# Residue replacements in a minibinder for 5-oxoprolinase subunit B

The target is 5-oxoprolinase subunit B from Pseudomonadota.

Target sequence: MTSATPSSGGAAAPRIVAAGDSTLLVEFADHIDAETNARVLALAHVLRQRQRKTAGLSSVVPAYRSLAVGFDPLAIEHDAVRDLIARSLDASALAPAPVPRRWEVPVCYGGEHGEDLLAIARQHQLDPAQLIARHTAPVYRVYMVGFLPGFAYLGGLDPVLHTPRRAMPRAHTPAGSINIGGQQTAIASVPGPSGWHLIGRTPWRSFDLRHANPFLFEAGDEIVFRPIDEATFERLAAWQDDPAHRPQPGPGVDP

Starting binder: SRELIRRLREEKLDFELLVEDGQRYAQVYVENDEEIRKAAKIAYDLVLMNPMNPPKVKIERRDDQ

The two are predicted to dock like this:
Amino acid sequence: MTSATPSSGGAAAPRIVAAGDSTLLVEFADHIDAETNARVLALAHVLRQRQRKTAGLSSVVPAYRSLAVGFDPLAIEHDAVRDLIARSLDASALAPAPVPRRWEVPVCYGGEHGEDLLAIARQHQLDPAQLIARHTAPVYRVYMVGFLPGFAYLGGLDPVLHTPRRAMPRAHTPAGSINIGGQQTAIASVPGPSGWHLIGRTPWRSFDLRHANPFLFEAGDEIVFRPIDEATFERLAAWQDDPAHRPQPGPGVDP
Amino acid sequence: SRELIRRLREEKLDFELLVEDGQRYAQVYVENDEEIRKAAKIAYDLVLMNPMNPPKVKIERRDDQ
Repeated sequence: MTSATPSSGGAAAPRIVAAGDSTLLVEFADHIDAETNARVLALAHVLRQRQRKTAGLSSVVPAYRSLAVGFDPLAIEHDAVRDLIARSLDASALAPAPVPRRWEVPVCYGGEHGEDLLAIARQHQLDPAQLIARHTAPVYRVYMVGFLPGFAYLGGLDPVLHTPRRAMPRAHTPAGSINIGGQQTAIASVPGPSGWHLIGRTPWRSFDLRHANPFLFEAGDEIVFRPIDEATFERLAAWQDDPAHRPQPGPGVDP
Repeated sequence: SRELIRRLREEKLDFELLVEDGQRYAQVYVENDEEIRKAAKIAYDLVLMNPMNPPKVKIERRDDQ
């Protein structure tokens, strides 16, 4: 009798594949749609609840159409993690999928806000307008908010725009920088040095200690970028000088 | 780093030192907005003190106990 992993929801059963010794990748689809993203988030939600009670389960990192599950192979066996994922898939199919928050993030592209935009466009044989169109087209997923406080790592960057990190890091990159690094794009939260390519800047404060919860974004959030001009950038930046004014999820409404 | 650990302990924040995808970092666990703010301020202050090589910090709200 062949062993079959129970399929859960959607048009196709996800695959569970090894990615080295300490990661299993759960792949839901070969293309992106909202239903697939909901399945990823539902599984991530269940696995995160179980992570607290599972020795050796180290990370649950969602992407658009896949989920990376990290573990310590000295603490838990590969097959036990696979079994946990399968059971969690079944559980997630029986519960409503969480609806991700979606942010429409205003970005001023190029110029002093995106010093590398022209170079990146030229490197990929694109007009600047074509680069911006490709960068704004996807719905991105926040993989992680981490290491630098509030720094949002995004999945979903158009492969045409994949650009290796800079050989020589930029010494100073402003808060709110919209960057490309490797296969990812990001929303930087704080000023600092960076090896990422700077293509634009948001006036939003993704990390803001004036609030009880200083983090704007969370893992699992969706990001859509909206191009804005310099005048709009200045107006939105000034709007946030009042701490009572904070961006909200949903379609952007310029004050 | 020694300064990160010292500050986390001074604020009595629960943390673990972990390695994930080759990156050493402090995983800080928080239970309420006061703890989030304390952890976030520590992380930010250390970025300002060490902009070229800041300690890596990840802050997560602890699940229901």

All structures and outcomes here are computed predictions, not laboratory measurements.

## R37->K/K58->M

Q: In the binder's second helix, R37 hydrogen-bonds to the backbone of target L209 and H211. In its third strand, K58 rests against target M144. How does R37->K/K58->M fare?

A: It comes out behind the starting design in the prediction, with no reliable placement on the target. Lysine may not reproduce arginine's hydrogen bonds, but either replacement could be responsible.

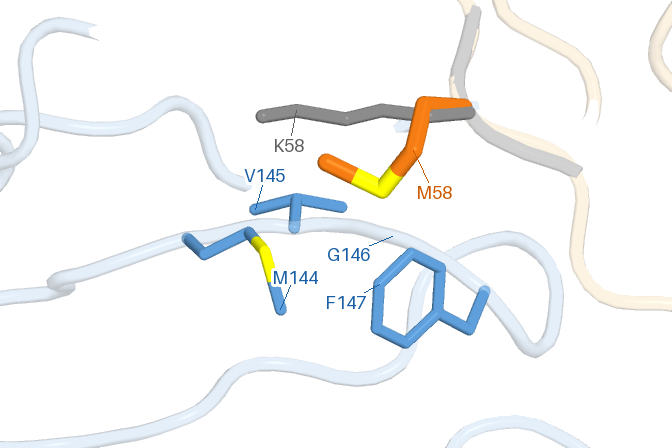
K58->M overlaid on the earlier pose near target M144 and F147, with the old side chain gray, the new one orange and target residues blue. Each close-up shows one of several predicted models, with close polar atoms joined by dashes; the discussion ignores those that don't recur across predictions.

## P51->F

Q: Binder loop residue P51 grazes target P193. What does P51->F do?

A: The variant is expected to be a weaker binder, and its position is uncertain. The loop may depend on proline's restricted backbone or compact size.

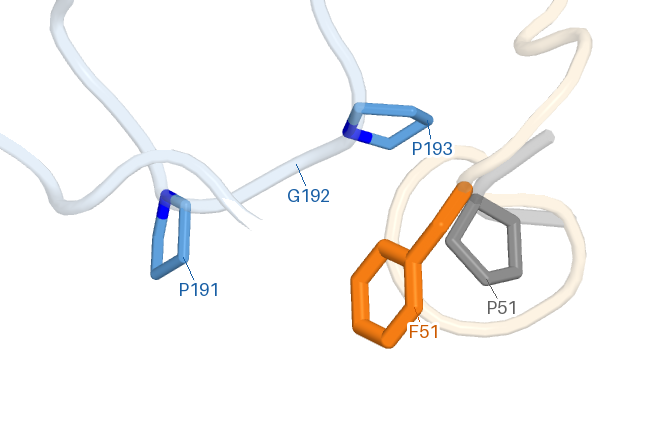
P51->F overlaid on the earlier pose beside target P191, G192 and P193.

## A40->M/P55->G

Q: The binder's helical A40 sits against target F207 and F215, while its loop residue P55 brushes target F147. What follows from A40->M/P55->G?

A: A predicted loss, without a dependable pose. Methionine could crowd the two rings, and glycine could loosen the loop.

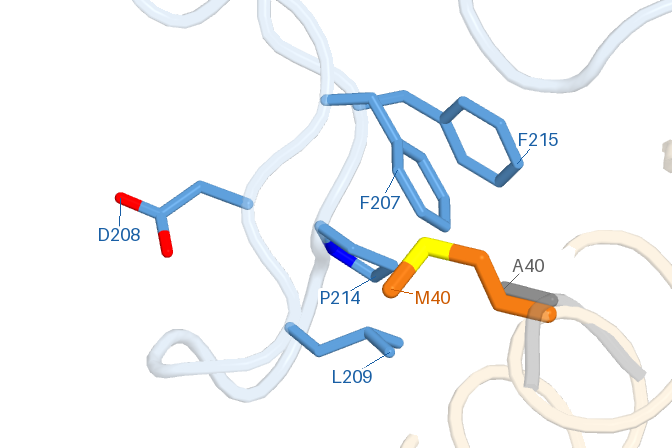
A40->M overlaid on the earlier pose near target F207, L209 and F215.

## Y25->F/P55->F

Q: Y25, in the binder's second strand, lies against target F147, which binder P55 only skims. How does Y25->F/P55->F compare?

A: It underperforms in silico, and its contacts cannot be read reliably. Losing either the tyrosine hydroxyl or proline's rigidity might matter.

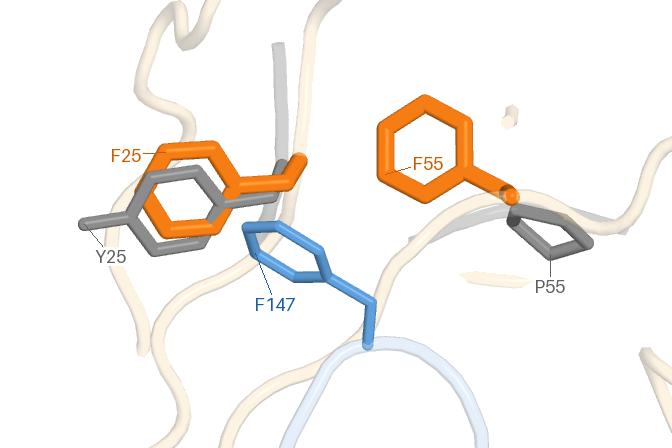
Y25->F/P55->F overlaid on the earlier pose around target F147.

## P51->S/P54->F

Q: In the binder's loop, P51 lightly touches target P193 and P54 leans on target L148. What happens with P51->S/P54->F?

A: The prediction puts it behind and finds no convincing placement. Removing two prolines may leave the loop too flexible.

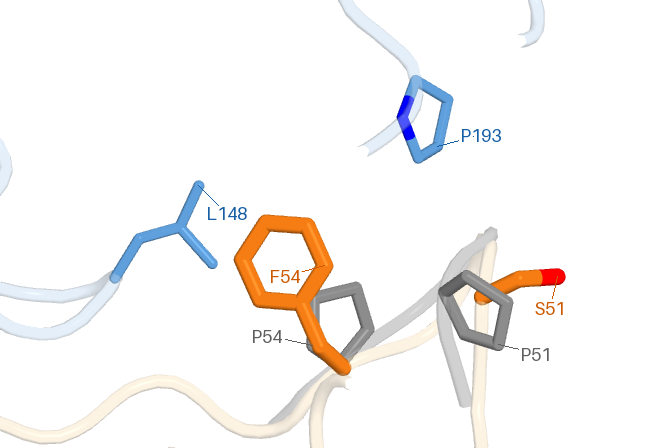
P51->S/P54->F overlaid on the earlier pose with target L148 and P193.

## R37->F/D63->E

Q: Binder R37 hydrogen-bonds to the target backbone at L209 and H211. D63, in the binder's tail, just reaches target Q49 and R52. What is the effect of R37->F/D63->E?

A: Weaker binding is expected, and the pose is unresolved. A phenyl ring cannot supply arginine's hydrogen bonds, a plausible cause, although the tail replacement may contribute.

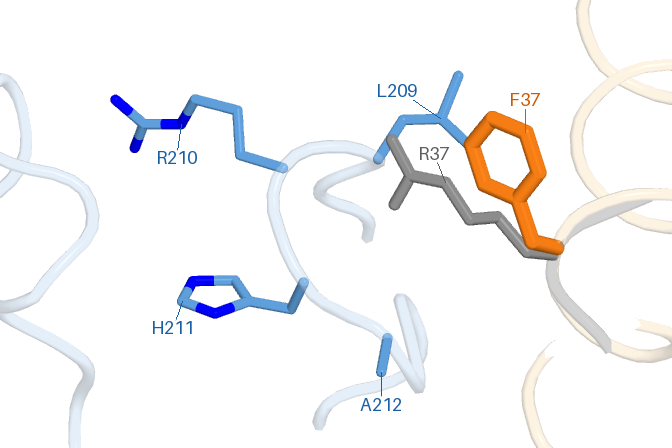
R37->F overlaid on the earlier pose beside target L209, H211 and A212.

## D64->S

Q: Binder tail residue D64 makes marginal contact with target R52. How does D64->S perform?

A: It is a predicted loss with no trustworthy pose, so the starting design remains the best design so far. Serine may forfeit a loose attraction between opposite charges.

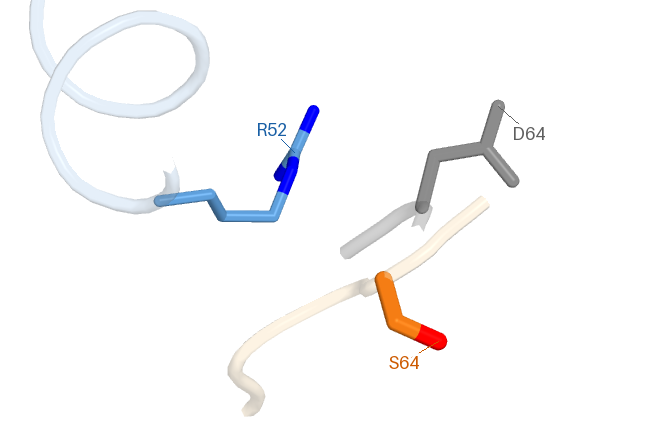
D64->S near target R52.

## D33->N/M52->W

Q: The binder's helical D33 contacts target A212, and its loop residue M52 contacts target P193. What does D33->N/M52->W bring?

A: A large predicted gain, and both replacements are carried forward. N33 still meets target A212, while W52 spans target A171 and P193. The broad indole ring probably buries more nonpolar surface, but removing the charge at position 33 may also help, and the two are not tested separately.

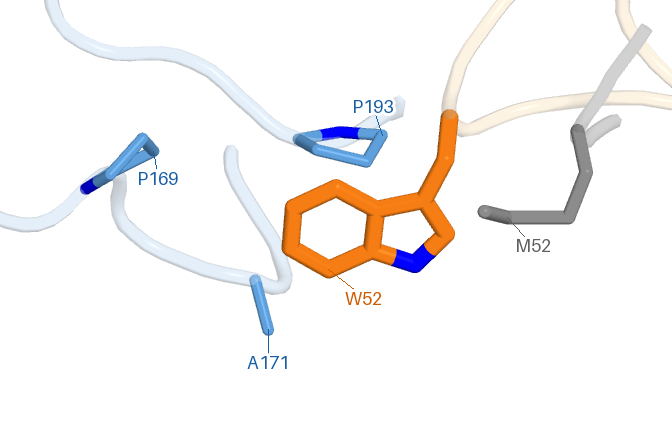
M52->W among target P169, A171 and P193.

## V57->S/D64->S

Q: V57, in the binder's third strand, shares a backbone-to-backbone hydrogen bond with target F147. Binder D64 now rests against target R52. How does V57->S/D64->S fare?

A: It comes out far behind the best design so far in the prediction and cannot be placed reliably. Serine has the same backbone groups but favors strands less than valine, so it may unsettle the pairing. D64->S, unfavorable alone earlier, may share the blame.

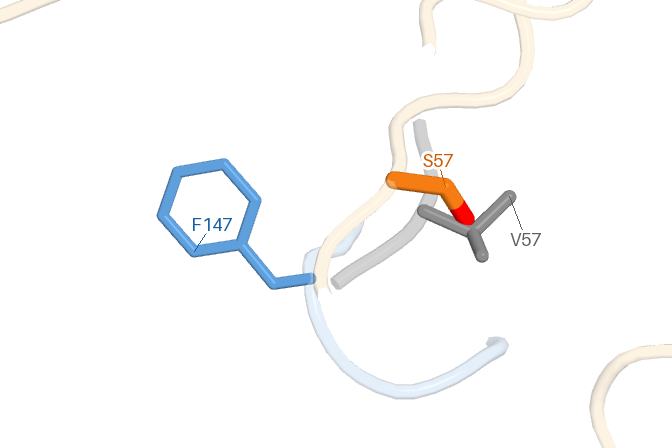
V57->S overlaid on the earlier pose beside target F147.

## L18->K/K58->I

Q: L18, in the binder's first strand, touches target V61. Binder K58 now lies against target M144 and F147 and hydrogen-bonds to the backbone of target P62. What comes of L18->K/K58->I?

A: The variant outperforms in silico and becomes the best design so far. K18 has no persistent target contact at this stage, and I58 keeps the M144 and F147 contacts without the hydrogen bond. These contacts alone do not explain the gain, though isoleucine may suit both the strand and its nonpolar neighbors.

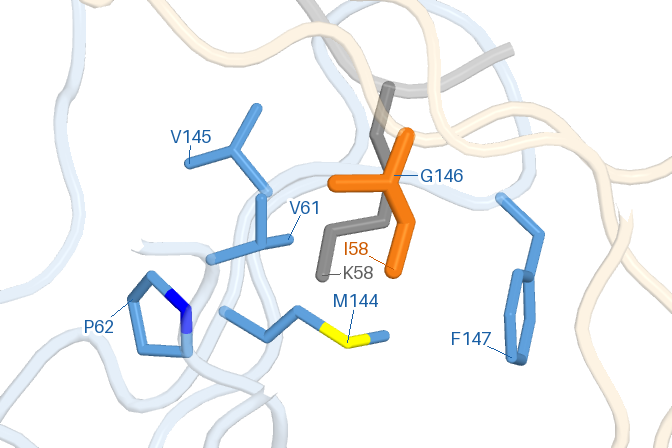
K58->I with target P62, M144 and F147.

## E20->Y/R61->N

Q: Binder strand residues E20 and R61 have no lasting contact with the target. What does E20->Y/R61->N do?

A: The prediction is about level, and neither replacement is kept. Y20 reaches target L25 and A68, while N61 finds no steady partner. Elsewhere, binder Q23 meets target F147, and binder Y29 and R62 gain hydrogen bonds to target S58 and R52, respectively. Added contacts need not mean stronger predicted binding.

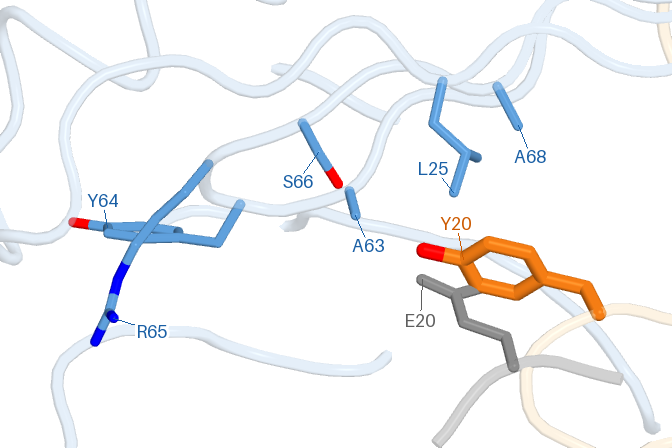
E20->Y near target L25, Y64 and A68.

## P51->L

Q: Binder P51 now sits against target P193. How does P51->L compare?

A: It is expected to be a much weaker binder, with no settled pose. Phenylalanine, serine and leucine here all appear in losing variants, suggesting that proline's shape matters more than hydrophobicity.

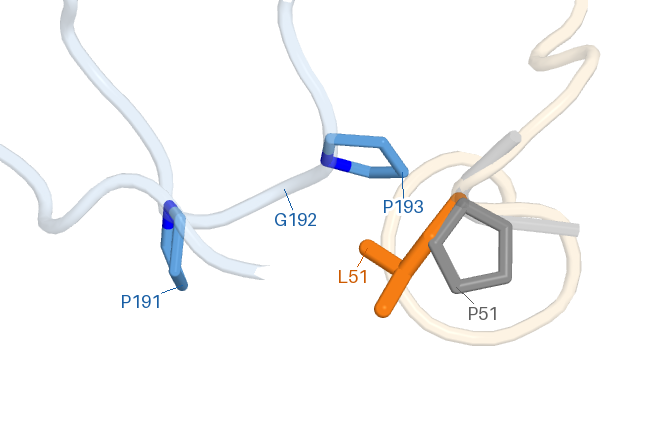
P51->L beside target P191, G192 and P193.

## K56->R/R62->K

Q: Binder loop residue K56 lies against target F147, while R62, in the binder's tail, has no regular target partner. What follows from K56->R/R62->K?

A: A large predicted loss, although both charges are preserved. R56 still touches target F147, K62 remains unengaged, and binder D63 gains contact with target R48. The contacts do not explain this result.

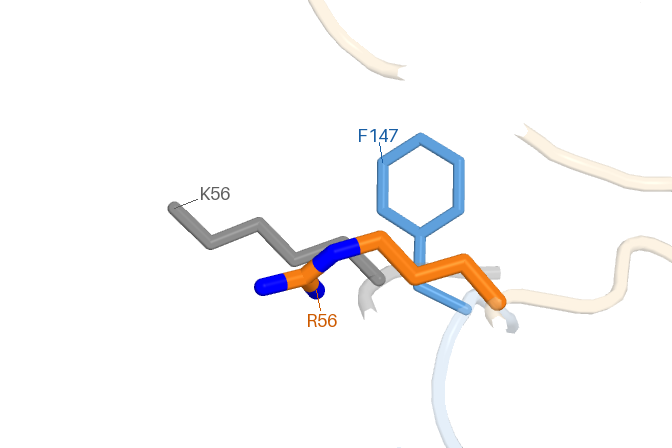
K56->R next to target F147.

## A40->M

Q: Binder A40 still faces target F207 and F215. What happens with A40->M on its own?

A: It underperforms by a wide margin in silico and has no dependable placement. This time the effect belongs to methionine alone. Alanine probably lets the helix approach the rings more closely than a long side chain allows.

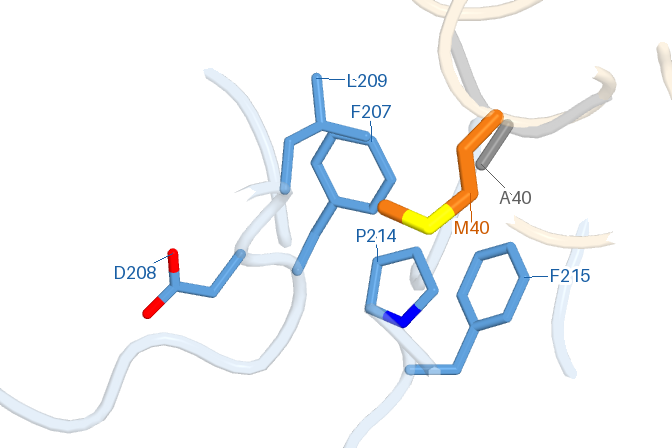
A40->M overlaid on the earlier pose among target F207, P214 and F215.

## I36->K

Q: I36, in the binder's second helix, contacts target N213, P214 and F215. How does I36->K fare?

A: It is expected to be a stronger binder, and the replacement is kept. K36 gives up target F215, stays against P214 and hydrogen-bonds to N213. Lysine likely suits this spot because its carbon chain can cover the proline while its amine reaches a polar partner. Binder Q23, N33 and K41 also gain contacts with target F147, N213 and L209, respectively.

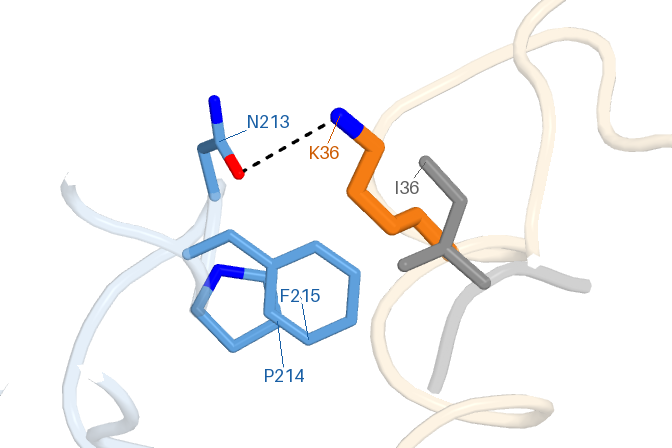
I36->K with target N213, P214 and F215.

## Q23->E

Q: Q23, in the binder's second strand, now touches target F147. What is the effect of Q23->E?

A: The prediction is essentially unchanged, so glutamine stays. E23 makes the same contact, suggesting that shape matters more than charge here.

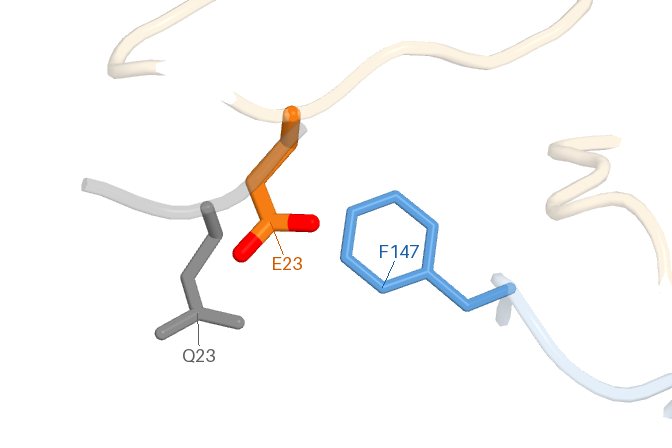
Q23->E beside target F147.

## L18->K/D33->N/I36->K/M52->W/K58->I

The best design overall carries these five replacements. It comes out far ahead of the start in the prediction, with a confidently modelled interface.

Final binder: SRELIRRLREEKLDFELKVEDGQRYAQVYVENNEEKRKAAKIAYDLVLMNPWNPPKVIIERRDDQ

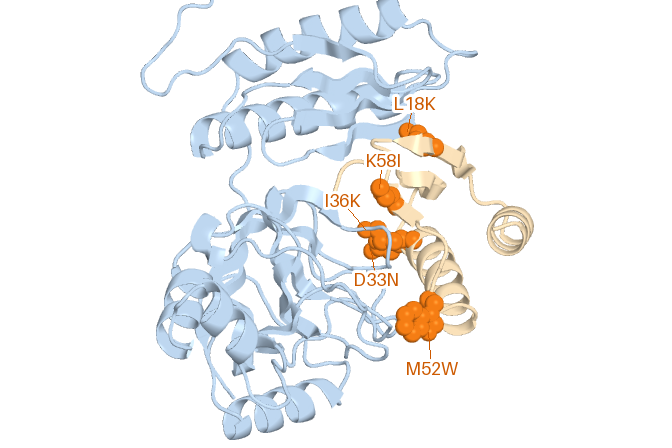
The final complex, with the target pale blue, the binder pale orange and the side chains that differ from the start as orange spheres.

## What this target wants from a binder

Along the target loop from F207 to F215, the predictions favor a binder helix with small A40 against the aromatic rings and long hydrogen-bond donors nearby: K36 for target N213, and R37 for the target backbone. Binder Y44 covers target V190 and F207, though it is never varied.

Around target P193 and A171, they favor a binder loop with rigid P51 and a broad aromatic at 52, bearing in mind that W52 is only tested together with N33.

At target F147, they favor branched, nonpolar residues in the binder strand, with V57 pairing backbones and I58 alongside, joined by Y25 and K56. I58 shares its credit with binder K18, which hydrogen-bonds to target S59 in the final model. Binder position 23 accepts glutamine or glutamate.

The predictions argue against bulk at binder position 40, replacing P51 and, at least in the starting design, D64->S. Paired replacements also suggest caution at binder Y25, R37, P54, P55, K56, V57 and R62, sometimes even when the exchange looks conservative.